User: The target is a DUF3127 domain-containing protein from Bacteroidota, possibly just one domain of it, and the binder is a 93-residue minibinder.

Target: MSYELTGKLLEKFDTIQRSETFKVREFVVEKSDDINGKTITNYIKFQCVQDRTNIVDRVNKGDEIKVYFNIKGTKWDKDGRTSYFSNLDAWRIEQILQAGKEASSDDDHLEPLDTFTSSSQDAIDDLPF

Starting binder: SNKYKNKNVFVAVEIFLEPDKDPNKITVLLQLTLYDLEDEGMDITYPGKQKDVPKSDLDEGVKEFVKEAVKDFLKKLGVDEKEVPIYSYYVDQ

Co-folded model of the target and the binder:
Amino acid sequence: MSYELTGKLLEKFDTIQRSETFKVREFVVEKSDDINGKTITNYIKFQCVQDRTNIVDRVNKGDEIKVYFNIKGTKWDKDGRTSYFSNLDAWRIEQILQAGKEASSDDDHLEPLDTFTSSSQDAIDDLPF
Amino acid sequence: SNKYKNKNVFVAVEIFLEPDKDPNKITVLLQLTLYDLEDEGMDITYPGKQKDVPKSDLDEGVKEFVKEAVKDFLKKLGVDEKEVPIYSYYVDQ
């Protein structure tokens, strides 16, 4: 059963070789929702494996993207202790482009809040990962 | 018939190690996933399996446990073990 989530690509990590023949890649989506006039933000980590690691190559930090993923989870019981692990396994990403990237064009002097953006993609290229 | 025959699928086994009350043992947890590369919304995850393994024979104990778990998983799916690539790796978390 597959799920979808739309948000902004926040982190784009390098592919890690887990074994000689198996690779995994992680990325983080910033999901912001408006609820009763307030913005609620969540940070959602995804993984993708093997050839699926390539789905991240065509998108950049700051892009609005739609992620298609499966949910997996593990329950561990030992000596009366129970632990749970959940992962989100991405298999497809679609870029969602906003027409015109609506940065204020008459900012000849960006209002403080308009310091945001000529482009979100450009703003995040220098992350340490 | 095996519905995964001639499909682009593989199995990955995630291996977690945890301390045991017995200092001469390690508890091994496995999570198994069949990844379906033709129908990608249909990946199948098998609930975790665990087993205590002696530290003195950890590598062989893990290998044997993985083999058992994969055989059981593929049997439940009706998949011939020879038809599917199998990968395993330790999770560093």
């Amino acid at each position: 059963m597959s799920y979808e989530l739309t948000g902004k690509l926040l982190e784009k990590f390098d592919t890690i070789q887990r074994s000689e023949t198996f690779k995994v890649r992680e990325f983080v989506v910033e999901k912001s929702d408006d609820i009763n006039g307030k913005t609620i933000t969540n940070y959602i980590k995804f993984q993708c494996v093997q050839d699926r690691t390539n789905i991240v190559d065509r998108v950049n930090k700051g892009d609005e993207i739609k992620v298609y993923f499966n949910i997996k989870g593990t329950k561990w019981d030992k000596d009366g202790r129970t632990s749970y692990f959940s992962n989100l396994d991405a298999w497809r990403i679609e870029q969602i482009l906003q027409a015109g990237k609506e940065a204020s064009s008459d900012d000849d002097h960006l209002e403080p809040l308009d310091t945001f953006t000529s482009s979100s993609q450009d703003a995040i290229d220098d992350l340490p990962f | 018939s095996n519905k995964y025959k001639n499909k682009n699928v593989f199995v990955a086994v995630e291996i977690f190690l945890e301390p045991d009350k017995d200092p001469n043992k390690i508890t091994v947890l496995l999570q198994l996933t069949l990844y379906d590369l033709e129908d990608e919304g249909m990946d199948i995850t098998y609930p975790g399996k665990q087993k205590d393994v002696p530290k003195s024979d950890l590598d062989e104990g893990v290998k044997e446990f993985v083999k058992e778990a994969v055989k059981d998983f593929l049997k439940k799916l009706g998949v011939d073990e020879k038809e599917v690539p199998i990968y395993s790796y330790y999770v560093d978390q």

Where is the site?

Model: It lies mainly on the target's strands, including F22 and the stretch from N70 to W91, plus a helix carrying R52. All structures, and all judgments of whether a mutation strengthens, weakens or preserves binding, are computed rather than measured.

User: Is E18M/E40F/G41V predicted to bind less well than the starting binder?

Model: Yes, far weaker binding is predicted, with no reliable pose. Binder E18 has no steady contact, but loop residue E40 forms a salt bridge with target R52, and G41 makes a backbone hydrogen bond with target M1. Disturbing that loop may be the cost, though no mutation is isolated.

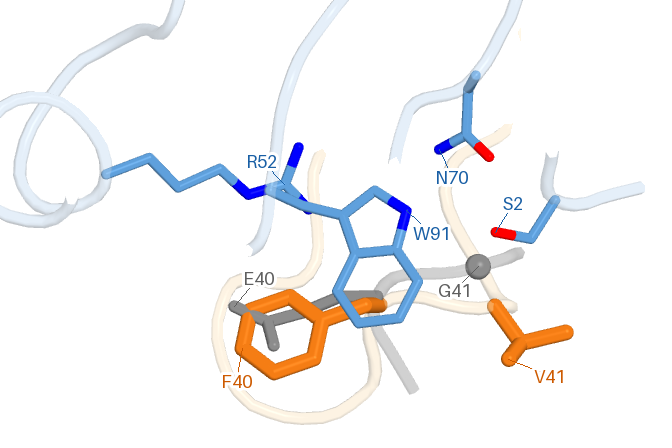
E40F and G41V near target R52, N70 and W91, with old side chains gray, new ones orange and target residues blue. The close-ups each come from a single predicted structure, whose polar contacts are dashed; the text follows the consensus of the predictions, so the two can differ.

User: What verdict would you give T45I?

Model: Unfavourable; predicted binding goes down. The binder's loop threonine rests against target K72. Isoleucine removes a hydroxyl beside that charged residue, but the variant's pose is too uncertain to establish a cause.

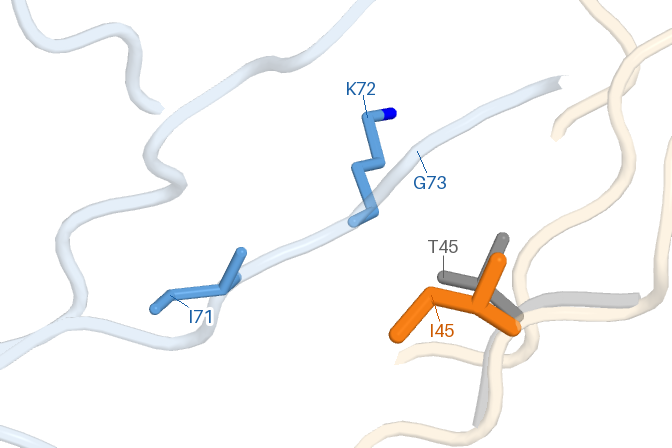
T45I overlaid on the earlier pose, beside target I71, K72 and G73.

User: Quick sanity check on D36E: gain, loss, or wash?

Model: A predicted loss. Both residues hydrogen-bond to target R52 through their backbone, but binder E40 stops packing against R52 and G41 loses its bond to target M1. The longer side chain may unsettle the adjoining loop.

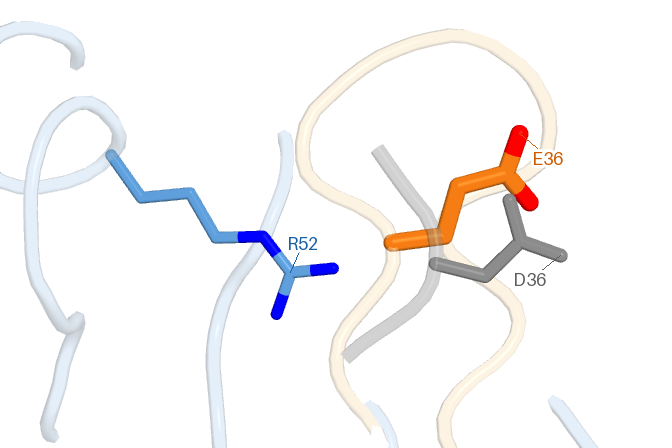
D36E beside target R52.

User: Is weaker binding expected from Y35F?

Model: Yes, predicted binding is weaker. This binder strand position still touches target V49, but loses its hydrogen bonds to target K72 and D89. That suggests the tyrosine hydroxyl is useful between those charges.

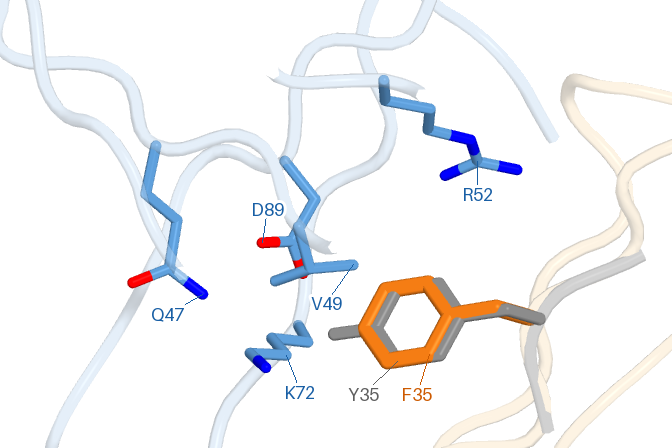
Y35F among target V49, K72 and D89.

User: What is your verdict on D36Y/D43M?

Model: Strongly unfavourable; predicted binding drops sharply and no dependable pose emerges. In the starting binder, D36's backbone bonds to target R52, while loop residue D43 pairs with R52 and hydrogen-bonds to target N70. Removing two acids near an arginine plausibly hurts, but their shares are unknown.

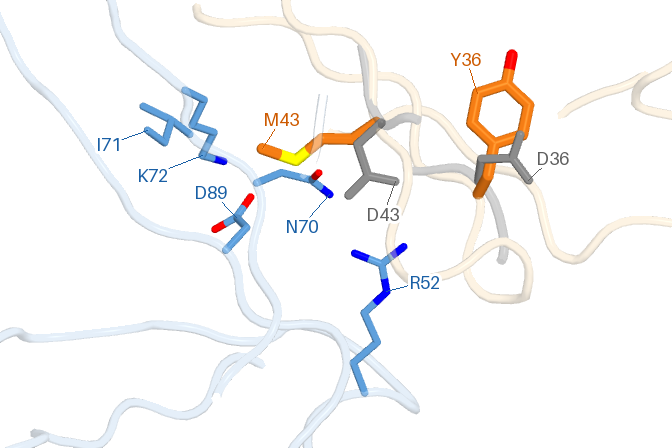
D36Y and D43M overlaid on the earlier pose, near target R52 and N70.

User: Is Y87W a gain, loss, or wash?

Model: A large predicted loss, leaving the pose uncertain. The tyrosine, on the binder's fourth strand, lies against target T21 and F22. Tryptophan's double ring may be too bulky there.

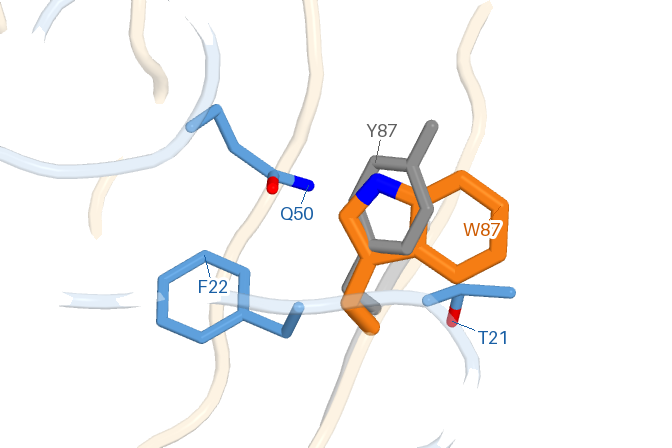
Y87W beside target T21 and F22.

User: Is D52N expected to weaken binding?

Model: Yes, weaker binding is expected. Neutral asparagine gives up this binder strand's salt bridge to target K78. Binder D20 and T27 also lose their bonds to that lysine, and a new bridge from binder E18 apparently cannot compensate.

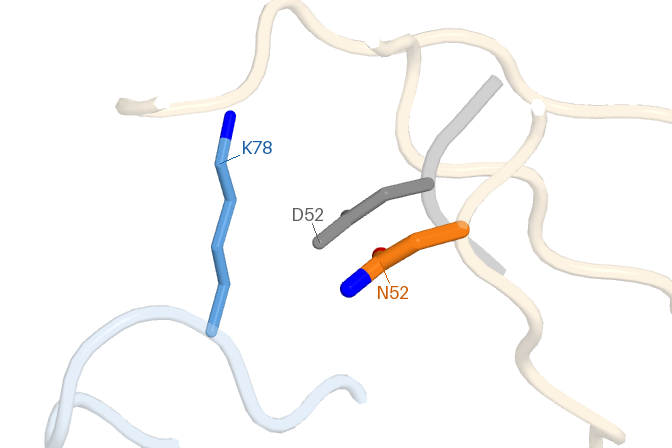
D52N near target K78.

User: How would you judge L37M?

Model: Favourable; predicted binding goes up, making this the working design. Both side chains pack against target R52 from a binder loop, and binder Q31 gains contact with target K72. Flexible methionine may fit the arginine better, though the contacts do little to explain the gain.

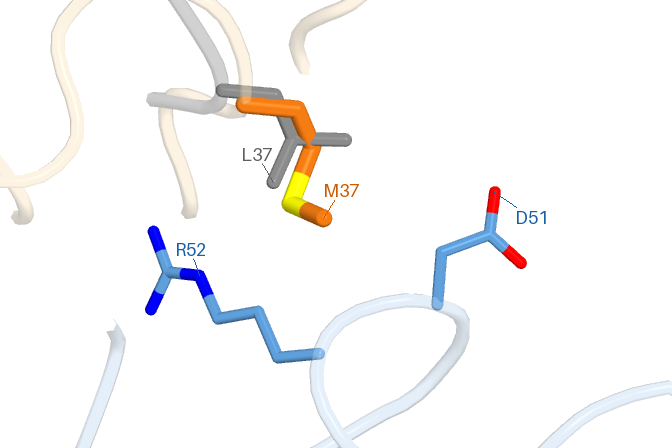
L37M beside target D51 and R52.

User: Quick check on Q50K: gain, loss, or wash?

Model: A predicted loss. On the binder's third strand, lysine keeps glutamine's hydrogen bond to the target D77 backbone and adds packing against D77 and K78. A positive charge beside target K78 may outweigh the extra contact.

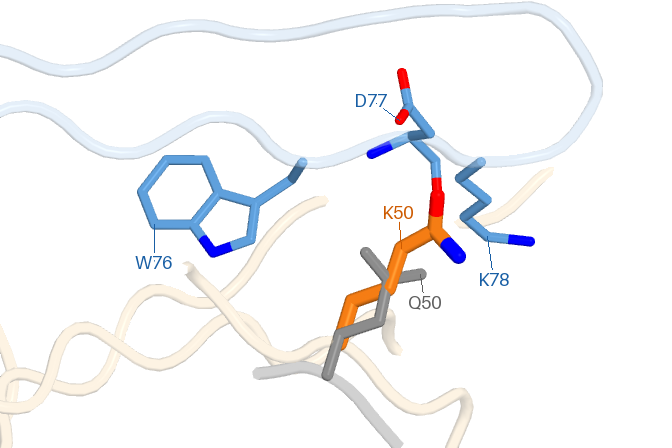
Q50K near target W76, D77 and K78.

User: Would E14K/D43R/Y87F be expected to bind less well than the working design?

Model: Yes, far weaker binding is predicted. Binder positions 14 and 43 trade salt bridges with target K72 and R52 for like-charge encounters, although R43 now pairs with target D89. Binder F87 keeps the tyrosine's packing. Repulsion is the likely explanation, but no mutation is isolated.

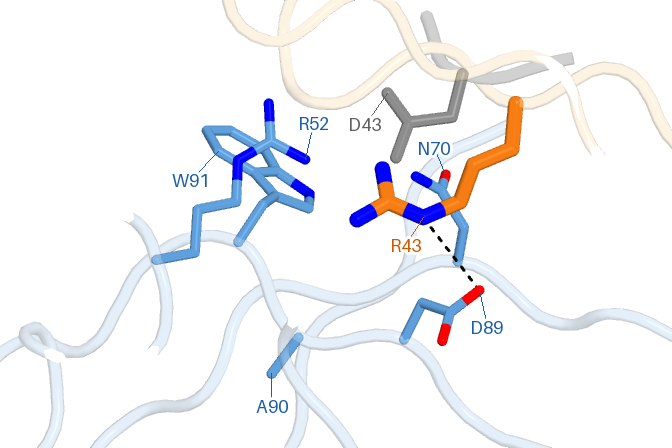
D43R near target R52, N70 and D89.

User: What verdict would you give Q50A/D92P?

Model: Favourable; predicted binding rises, and both join the working design. Alanine gives up the bond to target D77 but sits against target W76 and K78, while binder L30 gains a backbone hydrogen bond to W76. Proline touches target R18, where the binder's loop aspartate had no steady contact. A closer fit is plausible, and either mutation could be responsible.

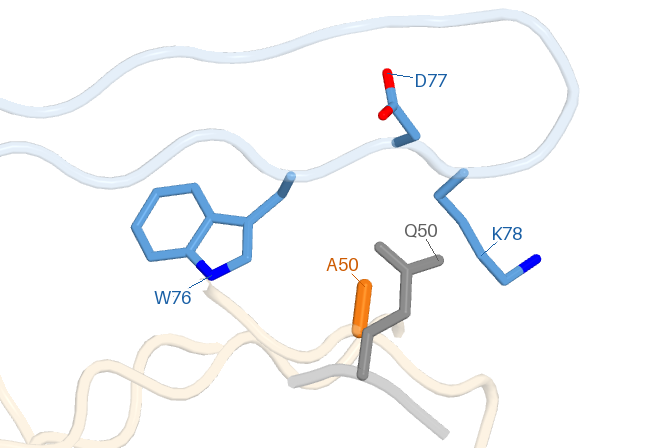
Q50A beside target W76, D77 and K78.

User: And Q31R: gain, loss, or wash?

Model: A predicted wash, so it is not kept. On the binder's second strand, glutamine hydrogen-bonds to target K72 and T74. Arginine instead bonds to target N87 and packs against K72, T74 and F85, but brings positive charge near K72. These effects may cancel.

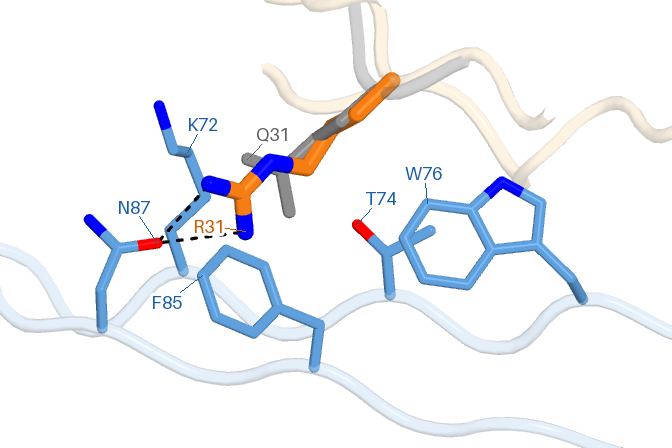
Q31R among target K72, T74, F85 and N87.

User: Is F10M/E14H/Y35M predicted to bind less well?

Model: Yes, weaker binding is expected. Binder position 10 loses contact with target F22 and V49, position 14 loses its bridge to target K72, and position 35 its bonds to K72 and D89. New contacts, including binder H14 with target F22 and Q47, apparently fall short; the individual costs are unresolved.

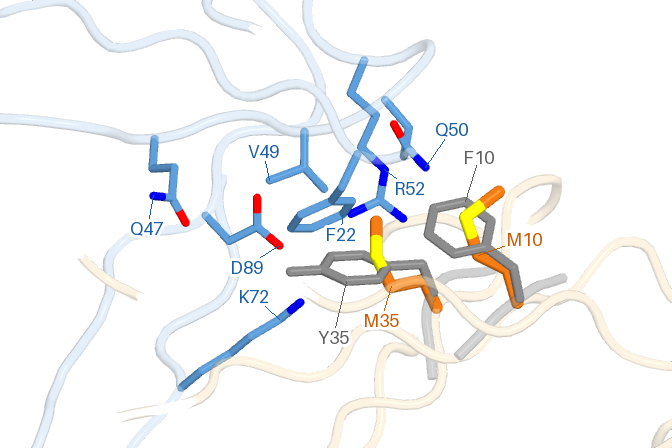
F10M and Y35M near target F22, V49, K72 and D89.

User: What is your verdict on E40G/Y89M?

Model: Unfavourable; predicted binding falls. Glycine keeps the binder's backbone bond to target N70 but loses packing against target R52 and W91. Methionine, on the binder's fourth strand, still touches target R18 and F22, perhaps less snugly than a ring. Either could contribute.

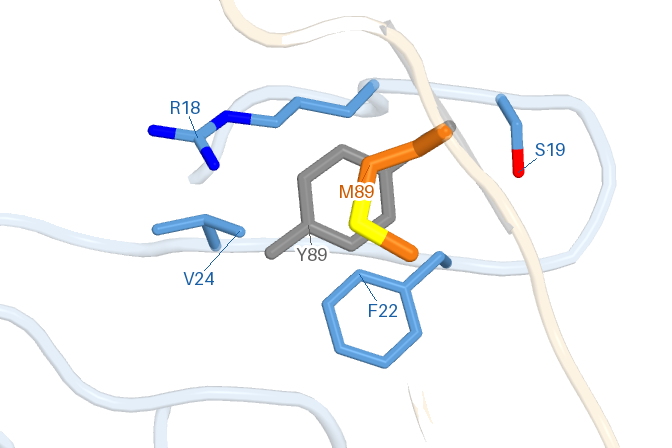
Y89M near target R18 and F22.

User: Sanity check on D20S/Q31R/E40P: gain, loss, or wash?

Model: A predicted gain, and all three enter the working design. Serine removes a binder loop charge that sits near target D79. Proline retains the N70 backbone bond and W91 packing on the target, and may stiffen its loop. Arginine makes the same contacts as when Q31R alone was a wash, so the benefit probably involves one or both other mutations.

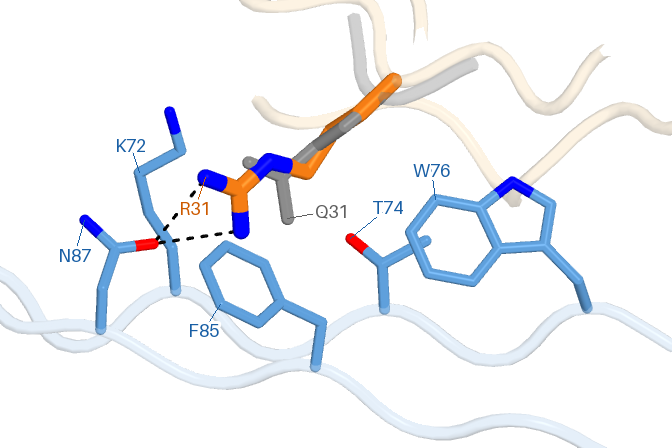
Q31R among target K72, T74, F85 and N87.

User: Would P40E/K49W be expected to bind less well?

Model: Yes, weaker binding is predicted. The restored binder glutamate touches target W91 but lacks proline's backbone bond to N70. Tryptophan, on the binder's third strand, simply keeps lysine's backbone bond to target W76. This fits a benefit from proline without proving it.

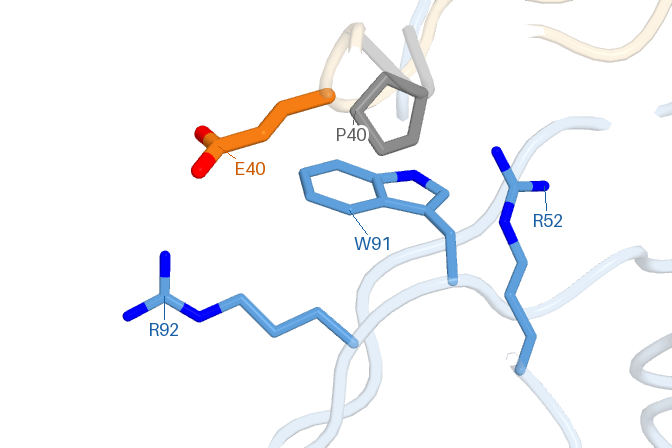
P40E near target R52 and W91.

User: Which design is best overall?

Model: The one carrying D20S/Q31R/L37M/E40P/Q50A/D92P, with a confidently modelled interface and far better predicted binding than the start.

Final binder: SNKYKNKNVFVAVEIFLEPSKDPNKITVLLRLTLYDMEDPGMDITYPGKAKDVPKSDLDEGVKEFVKEAVKDFLKKLGVDEKEVPIYSYYVPQ

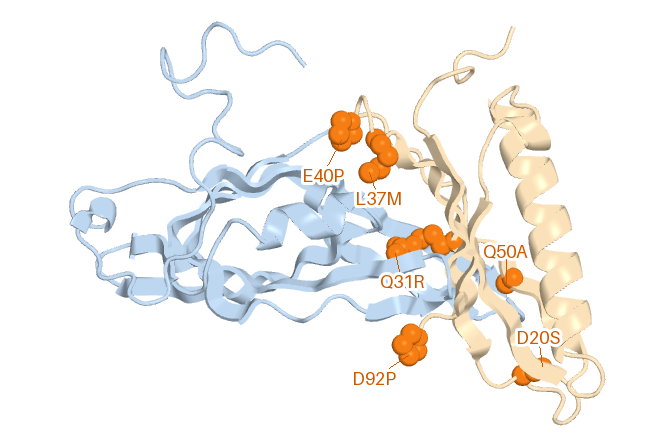
The final complex, with target pale blue, binder pale orange and mutated side chains as orange spheres.

User: What does this target want from a binder?

Model: The predictions favour acids at binder positions 14, 43 and 52, facing target K72, R52 and K78, and tyrosine at 35 to link target K72 and D89. They favour keeping binder F10, Y87 and Y89 around target F22, and the short D36 and T45 at either end of the loop facing target R52.

Methionine is preferred at binder 37. With support only from combinations, so are alanine at 50, serine at 20 and prolines at 40 and 92; glutamine and arginine appear comparable at 31.

The predictions argue against tryptophan at binder 87, lysine at 50, and removing or reversing the acids that pair with the target's basic residues.